Engineer: How does an antibody grip a patch where exposed methionine, phenylalanine and valine sit among serines and charged residues? It has to cover the greasy side chains while leaving the polar groups with partners. The target is an HPr domain-containing protein from Bacillota.

Target sequence: MKTVQVYLNSIQKVNSFSHELEQFDNDFDLVSGRYIVDAKSVMGIFSLDLNEPTTLNIHATDSEMGPILEAIKPYIVSEDPK

Starting antibody Fv: VH: QVQLQESGPGLVKPSETLSLTCTVSGFSVSTGLLHWVRQAPGKGLEWLGVIDSNGRILYNTPFTSRLTISVDTSKNQFSLKLSSVTAADTAVYYCARLDQIREPHWGQGTLVTVSS VL: EIVLTQSPDFQSVTPKEKVTITCRASQSVRKYLHWYQQKPDQSPKLLIKHASTLESGIPSRFSGSGSGTDFTLTINSLEAEDAATYYCQQDSGSTLTFGQGTKLEIK

Computed backbone of the complex, before any changes:
Amino acid sequence: MKTVQVYLNSIQKVNSFSHELEQFDNDFDLVSGRYIVDAKSVMGIFSLDLNEPTTLNIHATDSEMGPILEAIKPYIVSEDPK
Amino acid sequence: QVQLQESGPGLVKPSETLSLTCTVSGFSVSTGLLHWVRQAPGKGLEWLGVIDSNGRILYNTPFTSRLTISVDTSKNQFSLKLSSVTAADTAVYYCARLDQIREPHWGQGTLVTVSS
Amino acid sequence: EIVLTQSPDFQSVTPKEKVTITCRASQSVRKYLHWYQQKPDQSPKLLIKHASTLESGIPSRFSGSGSGTDFTLTINSLEAEDAATYYCQQDSGSTLTFGQGTKLEIK
Repeated sequence: MKTVQVYLNSIQKVNSFSHELEQFDNDFDLVSGRYIVDAKSVMGIFSLDLNEPTTLNIHATDSEMGPILEAIKPYIVSEDPK
Repeated sequence: QVQLQESGPGLVKPSETLSLTCTVSGFSVSTGLLHWVRQAPGKGLEWLGVIDSNGRILYNTPFTSRLTISVDTSKNQFSLKLSSVTAADTAVYYCARLDQIREPHWGQGTLVTVSS
Repeated sequence: EIVLTQSPDFQSVTPKEKVTITCRASQSVRKYLHWYQQKPDQSPKLLIKHASTLESGIPSRFSGSGSGTDFTLTINSLEAEDAATYYCQQDSGSTLTFGQGTKLEIK
């Protein structure tokens, strides 16, 4: 499992982010505080407070990880998002 | 205890704007996903739209030109306006908090009749 | 738009019998399919969330199964108070949709 920070601050980003993840059979958790939702569910993502970056848990093997990270690269943020 | 209650006129004339307010208690209107759903007499449930905790709105496609959802955090309320109504807009209107992380809560519903 | 189609539209049933209601989605909703009960002049009441998870306070005679596009609500040993209209509902995408409803009556 690998974790990254993503910033999904618009409806367009949420839709395209969830769409990108649909192409993979892996499980993806989006975490905010104690709440966990399926990152493939647009309405699930909107259930979270998205004003701040959220944690994405990627359940994948090392060989699966590269294509996943490349697909969601536009949504991944640095350690100091603004 | 969580509670939602719809309020507004029960009778609206054709071509006018239907306006409803949902007053919430037991939680902040800025928490969770807040929906409007309606049900025409003898018919099924129809989703109208949702507003999230950040003010982002999704409308059901047929309503995008006529429907406005808004929030008033100071009054702990959110509202629905549906313009250019016809008899087809006669329904019981529900407000509800429905999301994937909290228990669902529905208002009791309010009947709005569109008639001359 | 994801269309949910329930079957049957109406069923007249005898108490103590097993009742099965189906819901078919026009595209995969994975497990984000929920079941509601609605009695006349009442708000919808959630029975089953995420395809198969029984909501707190709902009798164990209710169960749900399925994933993807084909889902089933089962009432094992029907009670008189179960006469109602049942709706499936999905929230996997950017819209929330309901099935057309299944009305159960007691013979």

Analyst: The structures and effects discussed here are what a prediction model expects, and real binding may differ. Residues are numbered sequentially along each chain, not by an antibody scheme.

Engineer: What do heavy-chain Asp99Ser and light-chain Asp91Tyr do in the first round?

Analyst: The pair ranks far lower than the start. Heavy-chain Asp99 originally rests against target Ser47, and light-chain Asp91 against target Met43. The variant has no reliable modelled pose, so crowding by the tyrosine is only a guess.

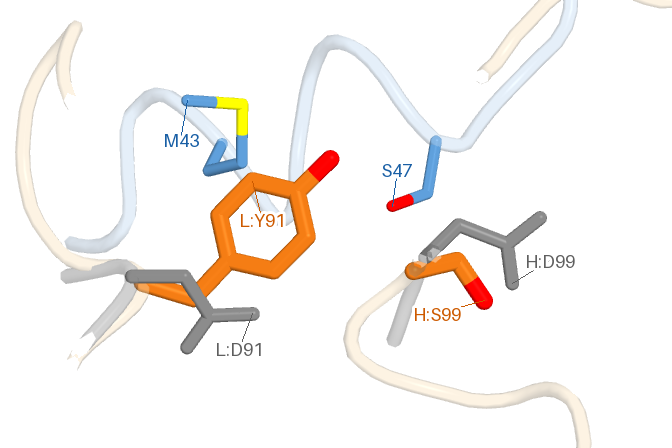
Light-chain Asp91Tyr and heavy-chain Asp99Ser are laid onto the earlier pose near target Met43 and Ser47, with old side chains gray, new ones orange and target residues blue. The close-ups each come from a single predicted structure, whose polar contacts are dashed; some don't hold up in repeat predictions, and the text doesn't count them.

Engineer: What about heavy-chain Asp52Leu, Asn54Gly and Arg56Met?

Analyst: Predicted binding is essentially unchanged, so the start stays. Leu52 meets target Phe46 more fully, and Met56 covers target Ile11 and Phe46 as arginine does. However, glycine gives up a hydrogen bond to target Asn51, and light-chain Ser92 loses its bond to target Ser41. Better packing may offset the lost bonds.

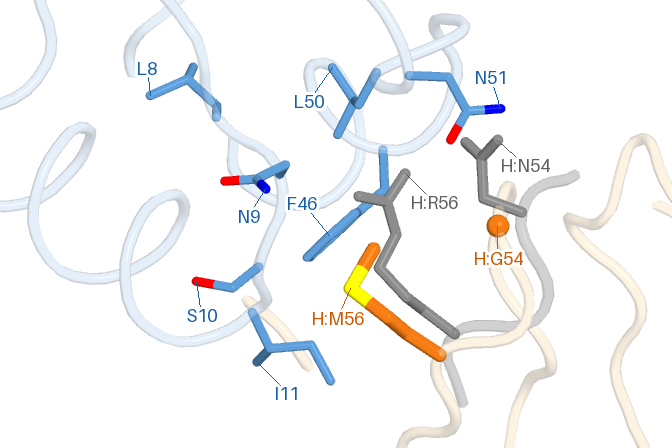
Heavy-chain Arg56Met and Asn54Gly appear with target Ser10, Ile11, Phe46 and Asn51.

Engineer: And heavy-chain Ser53Trp and Gln100Asn with light-chain Leu96Met?

Analyst: That is a large predicted loss, with no dependable pose. Heavy-chain Gln100 normally hydrogen-bonds to target Ser41 and, through its backbone, to target Ser47. Asparagine may be too short to span them, though the other changes, at positions that only graze the target, could also contribute.

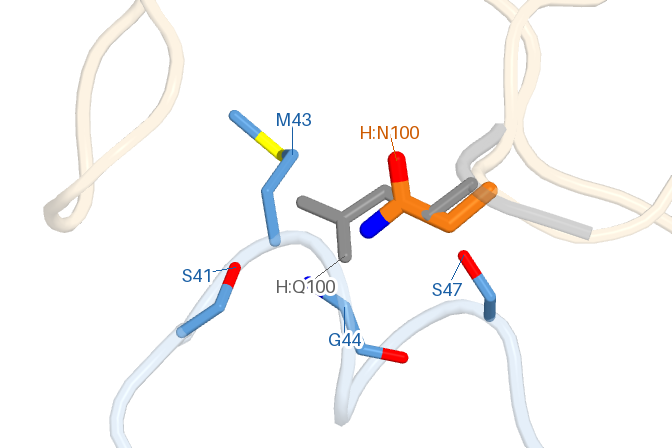
Heavy-chain Gln100Asn is shown beside target Ser41, Met43, Gly44 and Ser47.

Engineer: How do heavy-chain Leu33His and Arg56Ala fare with light-chain Asp91Ser?

Analyst: They rank lower. Histidine gives up leucine's close fit against target Met43, Phe46 and Ser47. Alanine keeps target Phe46 but not Ile11 or Leu50, and serine leaves target Met43. The pose shifts, and new hydrogen bonds from heavy-chain Ser53 to the target backbone apparently cannot replace that nonpolar contact.

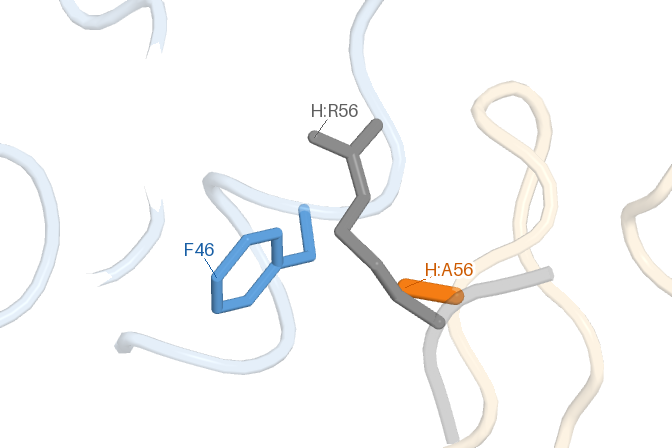
Heavy-chain Arg56Ala faces target Phe46, with the old binder laid onto the new pose.

Engineer: What comes of heavy-chain Asp52Trp, Leu58Tyr and Asp99Gln?

Analyst: Predicted binding is reduced. Tryptophan spreads over target Met43, Phe46 and Ser47, and glutamine reaches target Asp38, Ser41 and Met43. But the antibody shifts, and heavy-chain positions 33 and 58 both lose target Phe46. The larger side chains seem to make their contacts by displacing others.

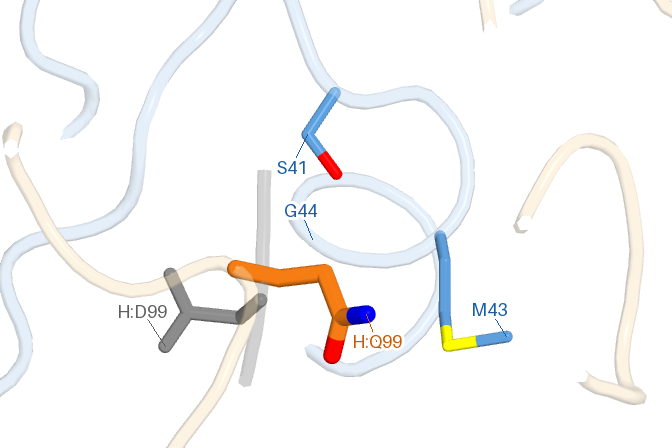
Heavy-chain Asp99Gln sits near target Ser41, Met43 and Gly44, with the old binder overlaid on the new pose.

Engineer: And heavy-chain Asn54Asp with Ile101His?

Analyst: This is computed to be unfavorable. Aspartate keeps the hydrogen bond to target Asn51. Histidine, like isoleucine, lies against target Tyr35 and Ser47, and adds a hydrogen bond to the latter. Yet that serine loses heavy-chain Asp99 and its bond with the heavy-chain Gln100 backbone, perhaps a poor exchange.

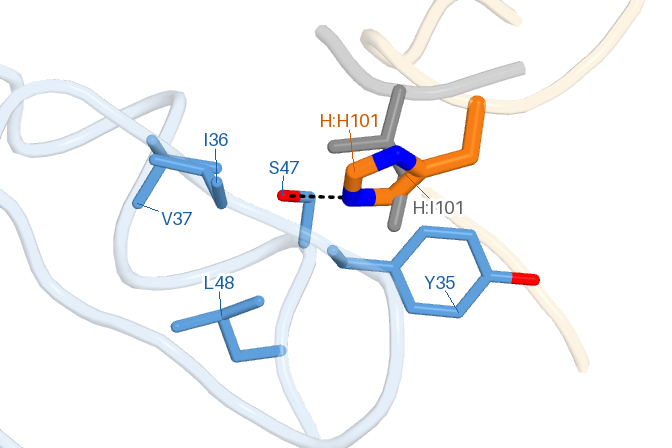
Heavy-chain Ile101His is drawn with target Tyr35, Val37, Ser47 and Leu48.

Engineer: What about heavy-chain Arg102Ile with light-chain Tyr32Arg and Ser94Thr?

Analyst: They are predicted to diminish binding sharply. Beforehand, light-chain Tyr32 hydrogen-bonds to target Asp38, light-chain Ser94 touches target Val42, and heavy-chain Arg102 skims target Ser47. An arginine near Asp38 sounds complementary, but no trustworthy pose emerges to support such pairing.

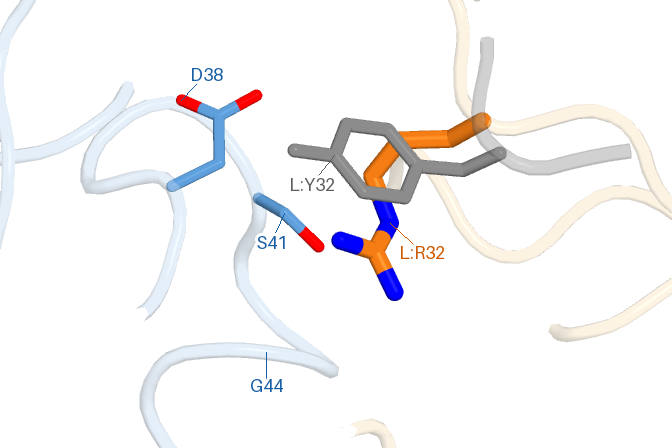
Light-chain Tyr32Arg appears beside target Asp38, Ser41 and Gly44.

Engineer: How about heavy-chain Asn54Arg and Leu58Ile with light-chain Asp91Glu?

Analyst: The variant ranks lower. Arginine retains the bond to target Asn51, and isoleucine reaches target Ile11 as well as Phe46. The cost may lie in the light chain, where Glu91 loosens from target Met43, Ser92 loses its bond to target Ser41, and Arg30 nears the like charge of target Lys40.

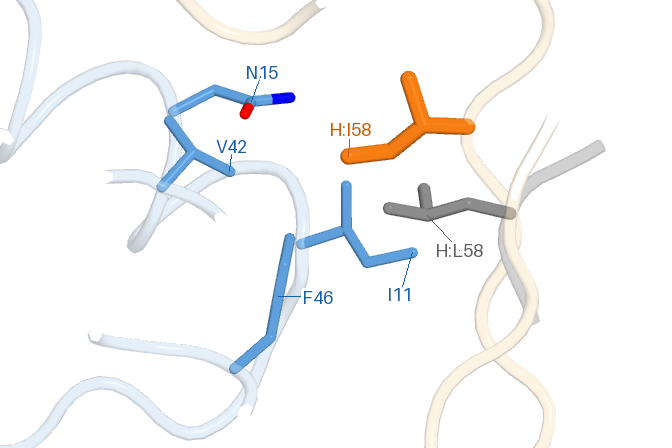
Heavy-chain Leu58Ile is shown among target Ile11, Asn15, Val42 and Phe46.

Engineer: What follows from heavy-chain Arg56Lys and Ile57Ser with light-chain Leu96Asp?

Analyst: Predicted binding is greatly reduced, and the pose is uncertain. The original heavy-chain Arg56 lies across target Ile11, Phe46 and Leu50, while the replaced isoleucine and leucine brush target Ile11 and Met43, respectively. Adding polarity beside this greasy surface may be costly.

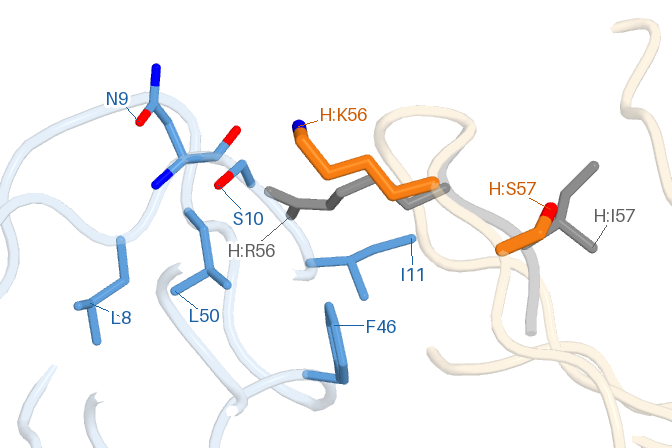
Heavy-chain Arg56Lys and Ile57Ser appear near target Ile11, Phe46 and Leu50.

Engineer: And heavy-chain Ser53Tyr and Ile101Met with light-chain Asp91Ile?

Analyst: These rank far lower, leaving the start as the best design so far. They replace the side chains meeting target Tyr35, Ser47 and Met43, and add bulk near target Leu48 and Asp49. Without a credible pose, the contacts cannot explain the loss.

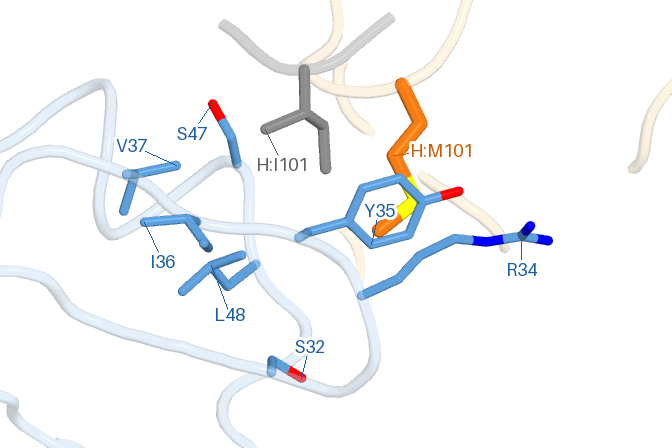
Heavy-chain Ile101Met is laid onto the earlier pose beside target Tyr35, Val37, Ser47 and Leu48.

Engineer: What do light-chain Ser92Leu and Gly93Thr do?

Analyst: They are predicted to boost binding, and both carry forward. Leu92 keeps serine's backbone hydrogen bonds to target Ser41 and Val42, adds packing against Ser41, and takes over the backbone bond to target Met43 from light-chain position 93. Thr93 makes only glancing contact. Extra packing around preserved backbone bonds plausibly helps, though neither change is isolated.

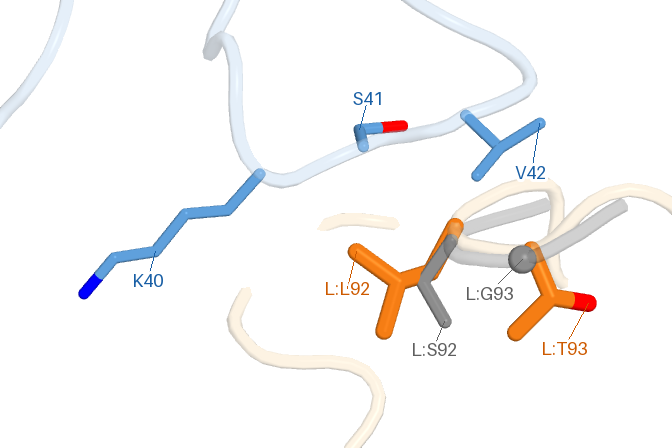
Light-chain Ser92Leu and Gly93Thr are drawn with target Lys40, Ser41 and Val42.

Engineer: From there, what about heavy-chain Arg102His with light-chain Tyr32Asn and Ser94Leu?

Analyst: The result is a predicted loss. Asparagine drops tyrosine's hydrogen bond to target Asp38, and histidine stays peripheral. Light-chain position 94 trades target Val42 for Met43 and Phe46, while heavy-chain Leu58 loses target Ile11 and Phe46. Which difference matters is unclear.

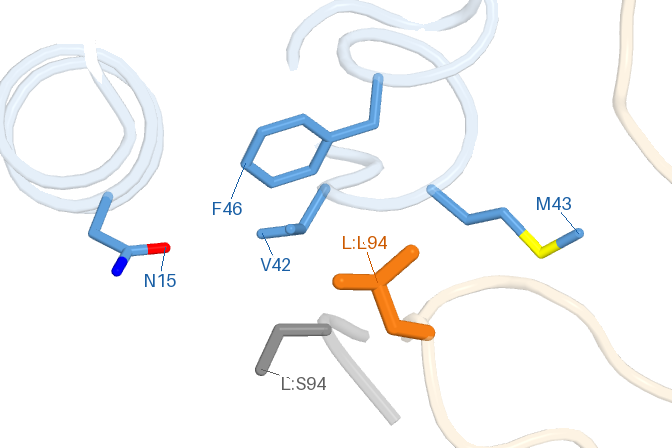
Light-chain Ser94Leu sits beside target Asn15, Val42, Met43 and Phe46.

Engineer: And heavy-chain Leu33Met with Asn54Phe?

Analyst: That is computed to be strongly unfavorable. Phenylalanine exchanges hydrogen bonds to target Leu50 and Asn51 for broad contact around target Ile11, Val14 and Phe46. Meanwhile, methionine lets go of target Ser47, heavy-chain Leu58 loses its packing, and light-chain Leu92 loses its backbone bond to target Val42. Accommodating the ring may disturb the wider interface.

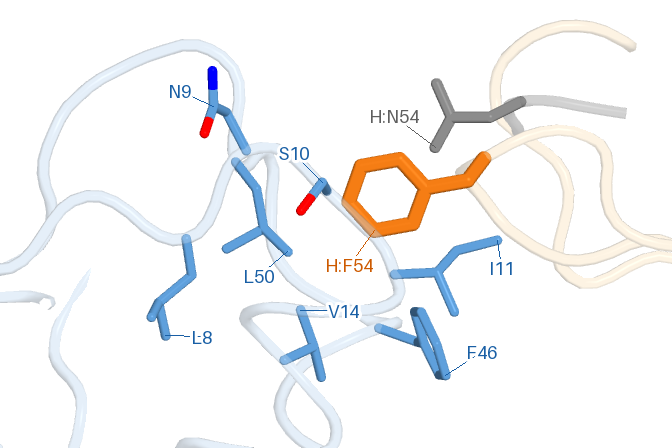
Heavy-chain Asn54Phe appears with target Ile11, Val14, Phe46 and Leu50, the old binder laid onto the new pose.

Engineer: How do heavy-chain Arg56Ile and Glu103Pro fare with light-chain Tyr32Asn?

Analyst: They rank higher, giving a new best design so far. Where arginine meets target Ile11, isoleucine meets target Ser10 and Phe46, and a compact, uncharged side chain may suit that largely nonpolar patch. Proline has no lasting target contact but could stiffen its loop. Tyr32Asn again loses the bond to target Asp38, so it may merely be tolerated.

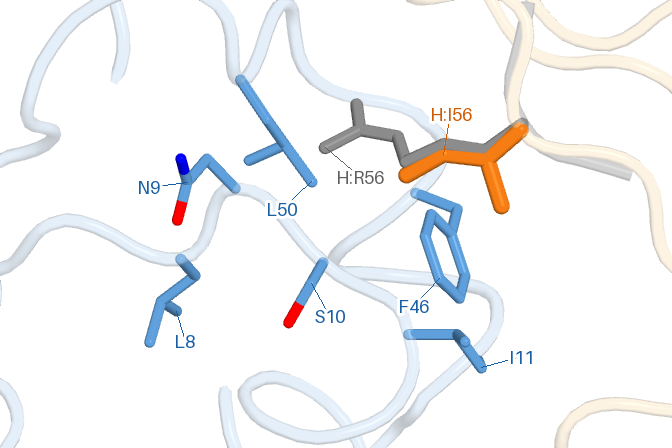
Heavy-chain Arg56Ile is shown near target Ser10, Ile11, Phe46 and Leu50.

Engineer: What about heavy-chain Arg102Phe with light-chain Arg30Asn and Thr93Leu?

Analyst: Predicted binding is much reduced. Asparagine forfeits the salt bridge to target Asp38. Phenylalanine leans on target Tyr35 but lacks the hydrogen bond that arginine now makes to the target Ser47 backbone. Leu93 only grazes target Val42, and light-chain Leu92 loses bonds to target Ser41 and Met43. These polar losses probably add up.

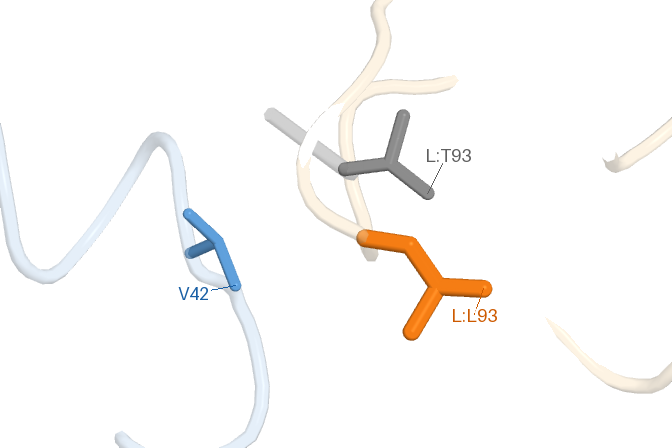
Light-chain Thr93Leu is drawn beside target Val42.

Engineer: And heavy-chain Leu33Trp, Ile101Val and Arg102Tyr?

Analyst: This round ranks lower. Valine keeps target Tyr35 and Ser47, but tyrosine loses arginine's bond to that serine. Tryptophan also leaves it, bonding to the target Phe46 backbone, while heavy-chain Ile56 loses Phe46 and heavy-chain Leu58 loses target Ile11. The large ring may push its neighbors away.

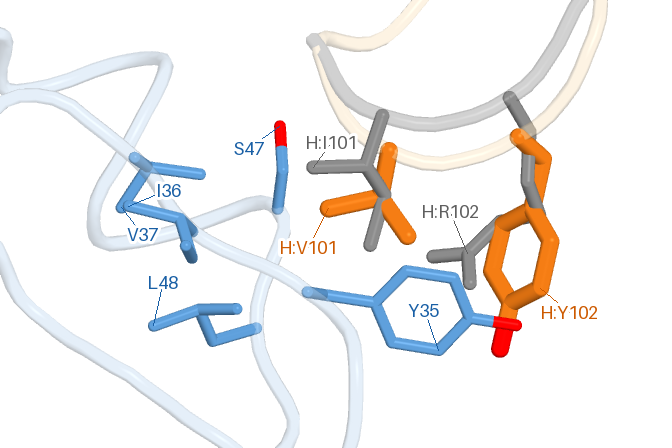
Heavy-chain Ile101Val and Arg102Tyr appear with target Tyr35, Val37, Ser47 and Leu48.

Engineer: What comes of heavy-chain Asp52Tyr and Ile101Leu with light-chain Leu96Ile?

Analyst: They are predicted to diminish binding. Leu101 adds target Val37 and Leu48, but Ile96 loosens from target Met43. Tyr52 covers target Met43 as well as Phe46, and heavy-chain Leu33 loses both, suggesting competition for the same surface.

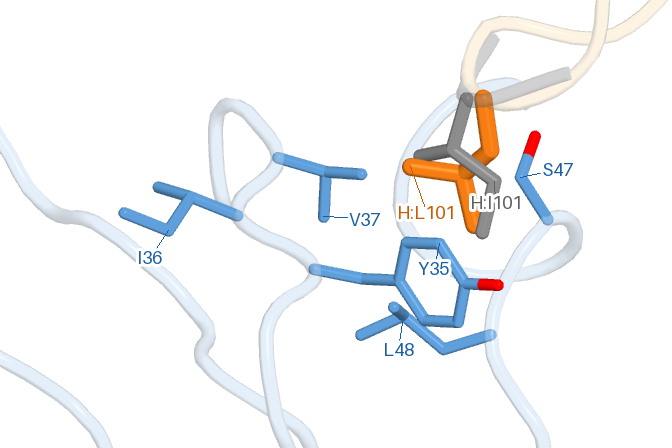
Heavy-chain Ile101Leu sits among target Tyr35, Val37, Ser47 and Leu48.

Engineer: And heavy-chain Asp52Leu and Asn54Asp with light-chain Ser94Leu?

Analyst: Predicted binding is improved, and all three are kept. Leu52 replaces a charge against target Phe46, and Leu94 turns faint contact into packing across target Val42, Met43 and Phe46. That hydrophobic cover may outweigh Asp54 dropping the bond to target Asn51, and heavy-chain Ile56 and Leu58 leaving Phe46. Each change also appears in an earlier round without a predicted gain, so context seems to matter.

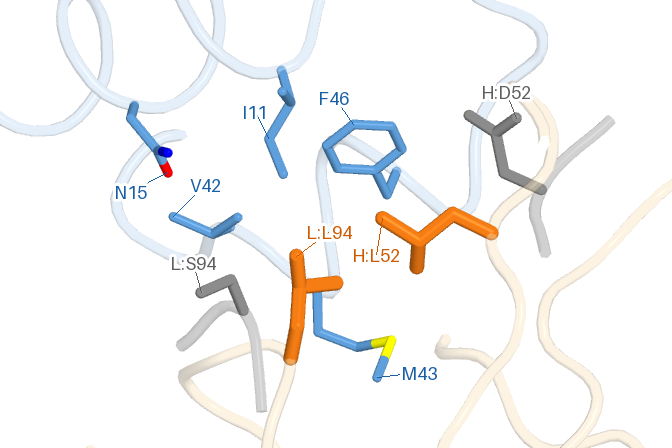
Light-chain Ser94Leu and heavy-chain Asp52Leu are shown with target Ile11, Val42, Met43 and Phe46.

Engineer: Which design is best overall?

Analyst: That one, which ranks far higher than the start and has a confidently modelled interface. It carries heavy-chain Asp52Leu, Asn54Asp, Arg56Ile and Glu103Pro, plus light-chain Tyr32Asn, Ser92Leu, Gly93Thr and Ser94Leu.

Final sequence: VH: QVQLQESGPGLVKPSETLSLTCTVSGFSVSTGLLHWVRQAPGKGLEWLGVILSDGIILYNTPFTSRLTISVDTSKNQFSLKLSSVTAADTAVYYCARLDQIRPPHWGQGTLVTVSS VL: EIVLTQSPDFQSVTPKEKVTITCRASQSVRKNLHWYQQKPDQSPKLLIKHASTLESGIPSRFSGSGSGTDFTLTINSLEAEDAATYYCQQDLTLTLTFGQGTKLEIK

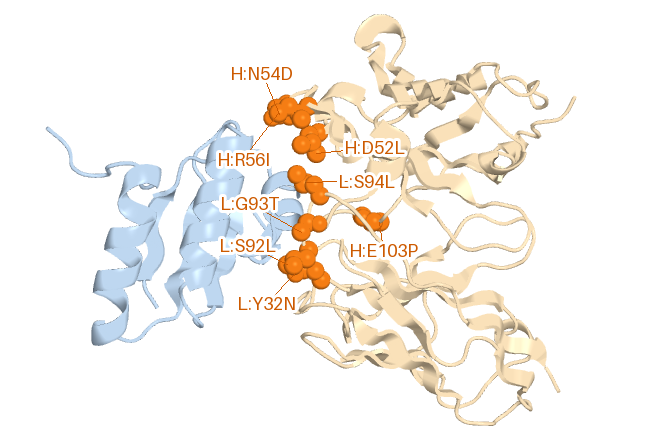
The whole final complex shows the target in pale blue and the binder in pale orange, with side chains that differ from the start as orange spheres.

Engineer: So what does this target want from a binder?

Analyst: The predictions favor medium-sized aliphatic side chains over its greasy surface. Heavy-chain Leu33 and Leu52 cover target Phe46, heavy-chain Ile56 meets target Ile11, and heavy-chain Ile101 lies against target Tyr35 and Leu48. Light-chain Leu94 spans target Val42, Met43 and Phe46.

They also favor keeping the polar anchors: heavy-chain Gln100 bonding to target Ser41 and Ser47, the light-chain Leu92 backbone bonding to target Ser41 and Val42, and positively charged light-chain Arg30 pairing with target Asp27 and Asp38.

Every round that introduces an aromatic ring ranks lower, as does every round replacing light-chain Asp91 or Leu96, or heavy-chain Leu33, Asp99, Ile101 or Arg102. Because the changes come in groups, these are cautions rather than rules for single positions. Overall, the predictions favor adding modest nonpolar cover and avoiding bulk that displaces neighboring contacts.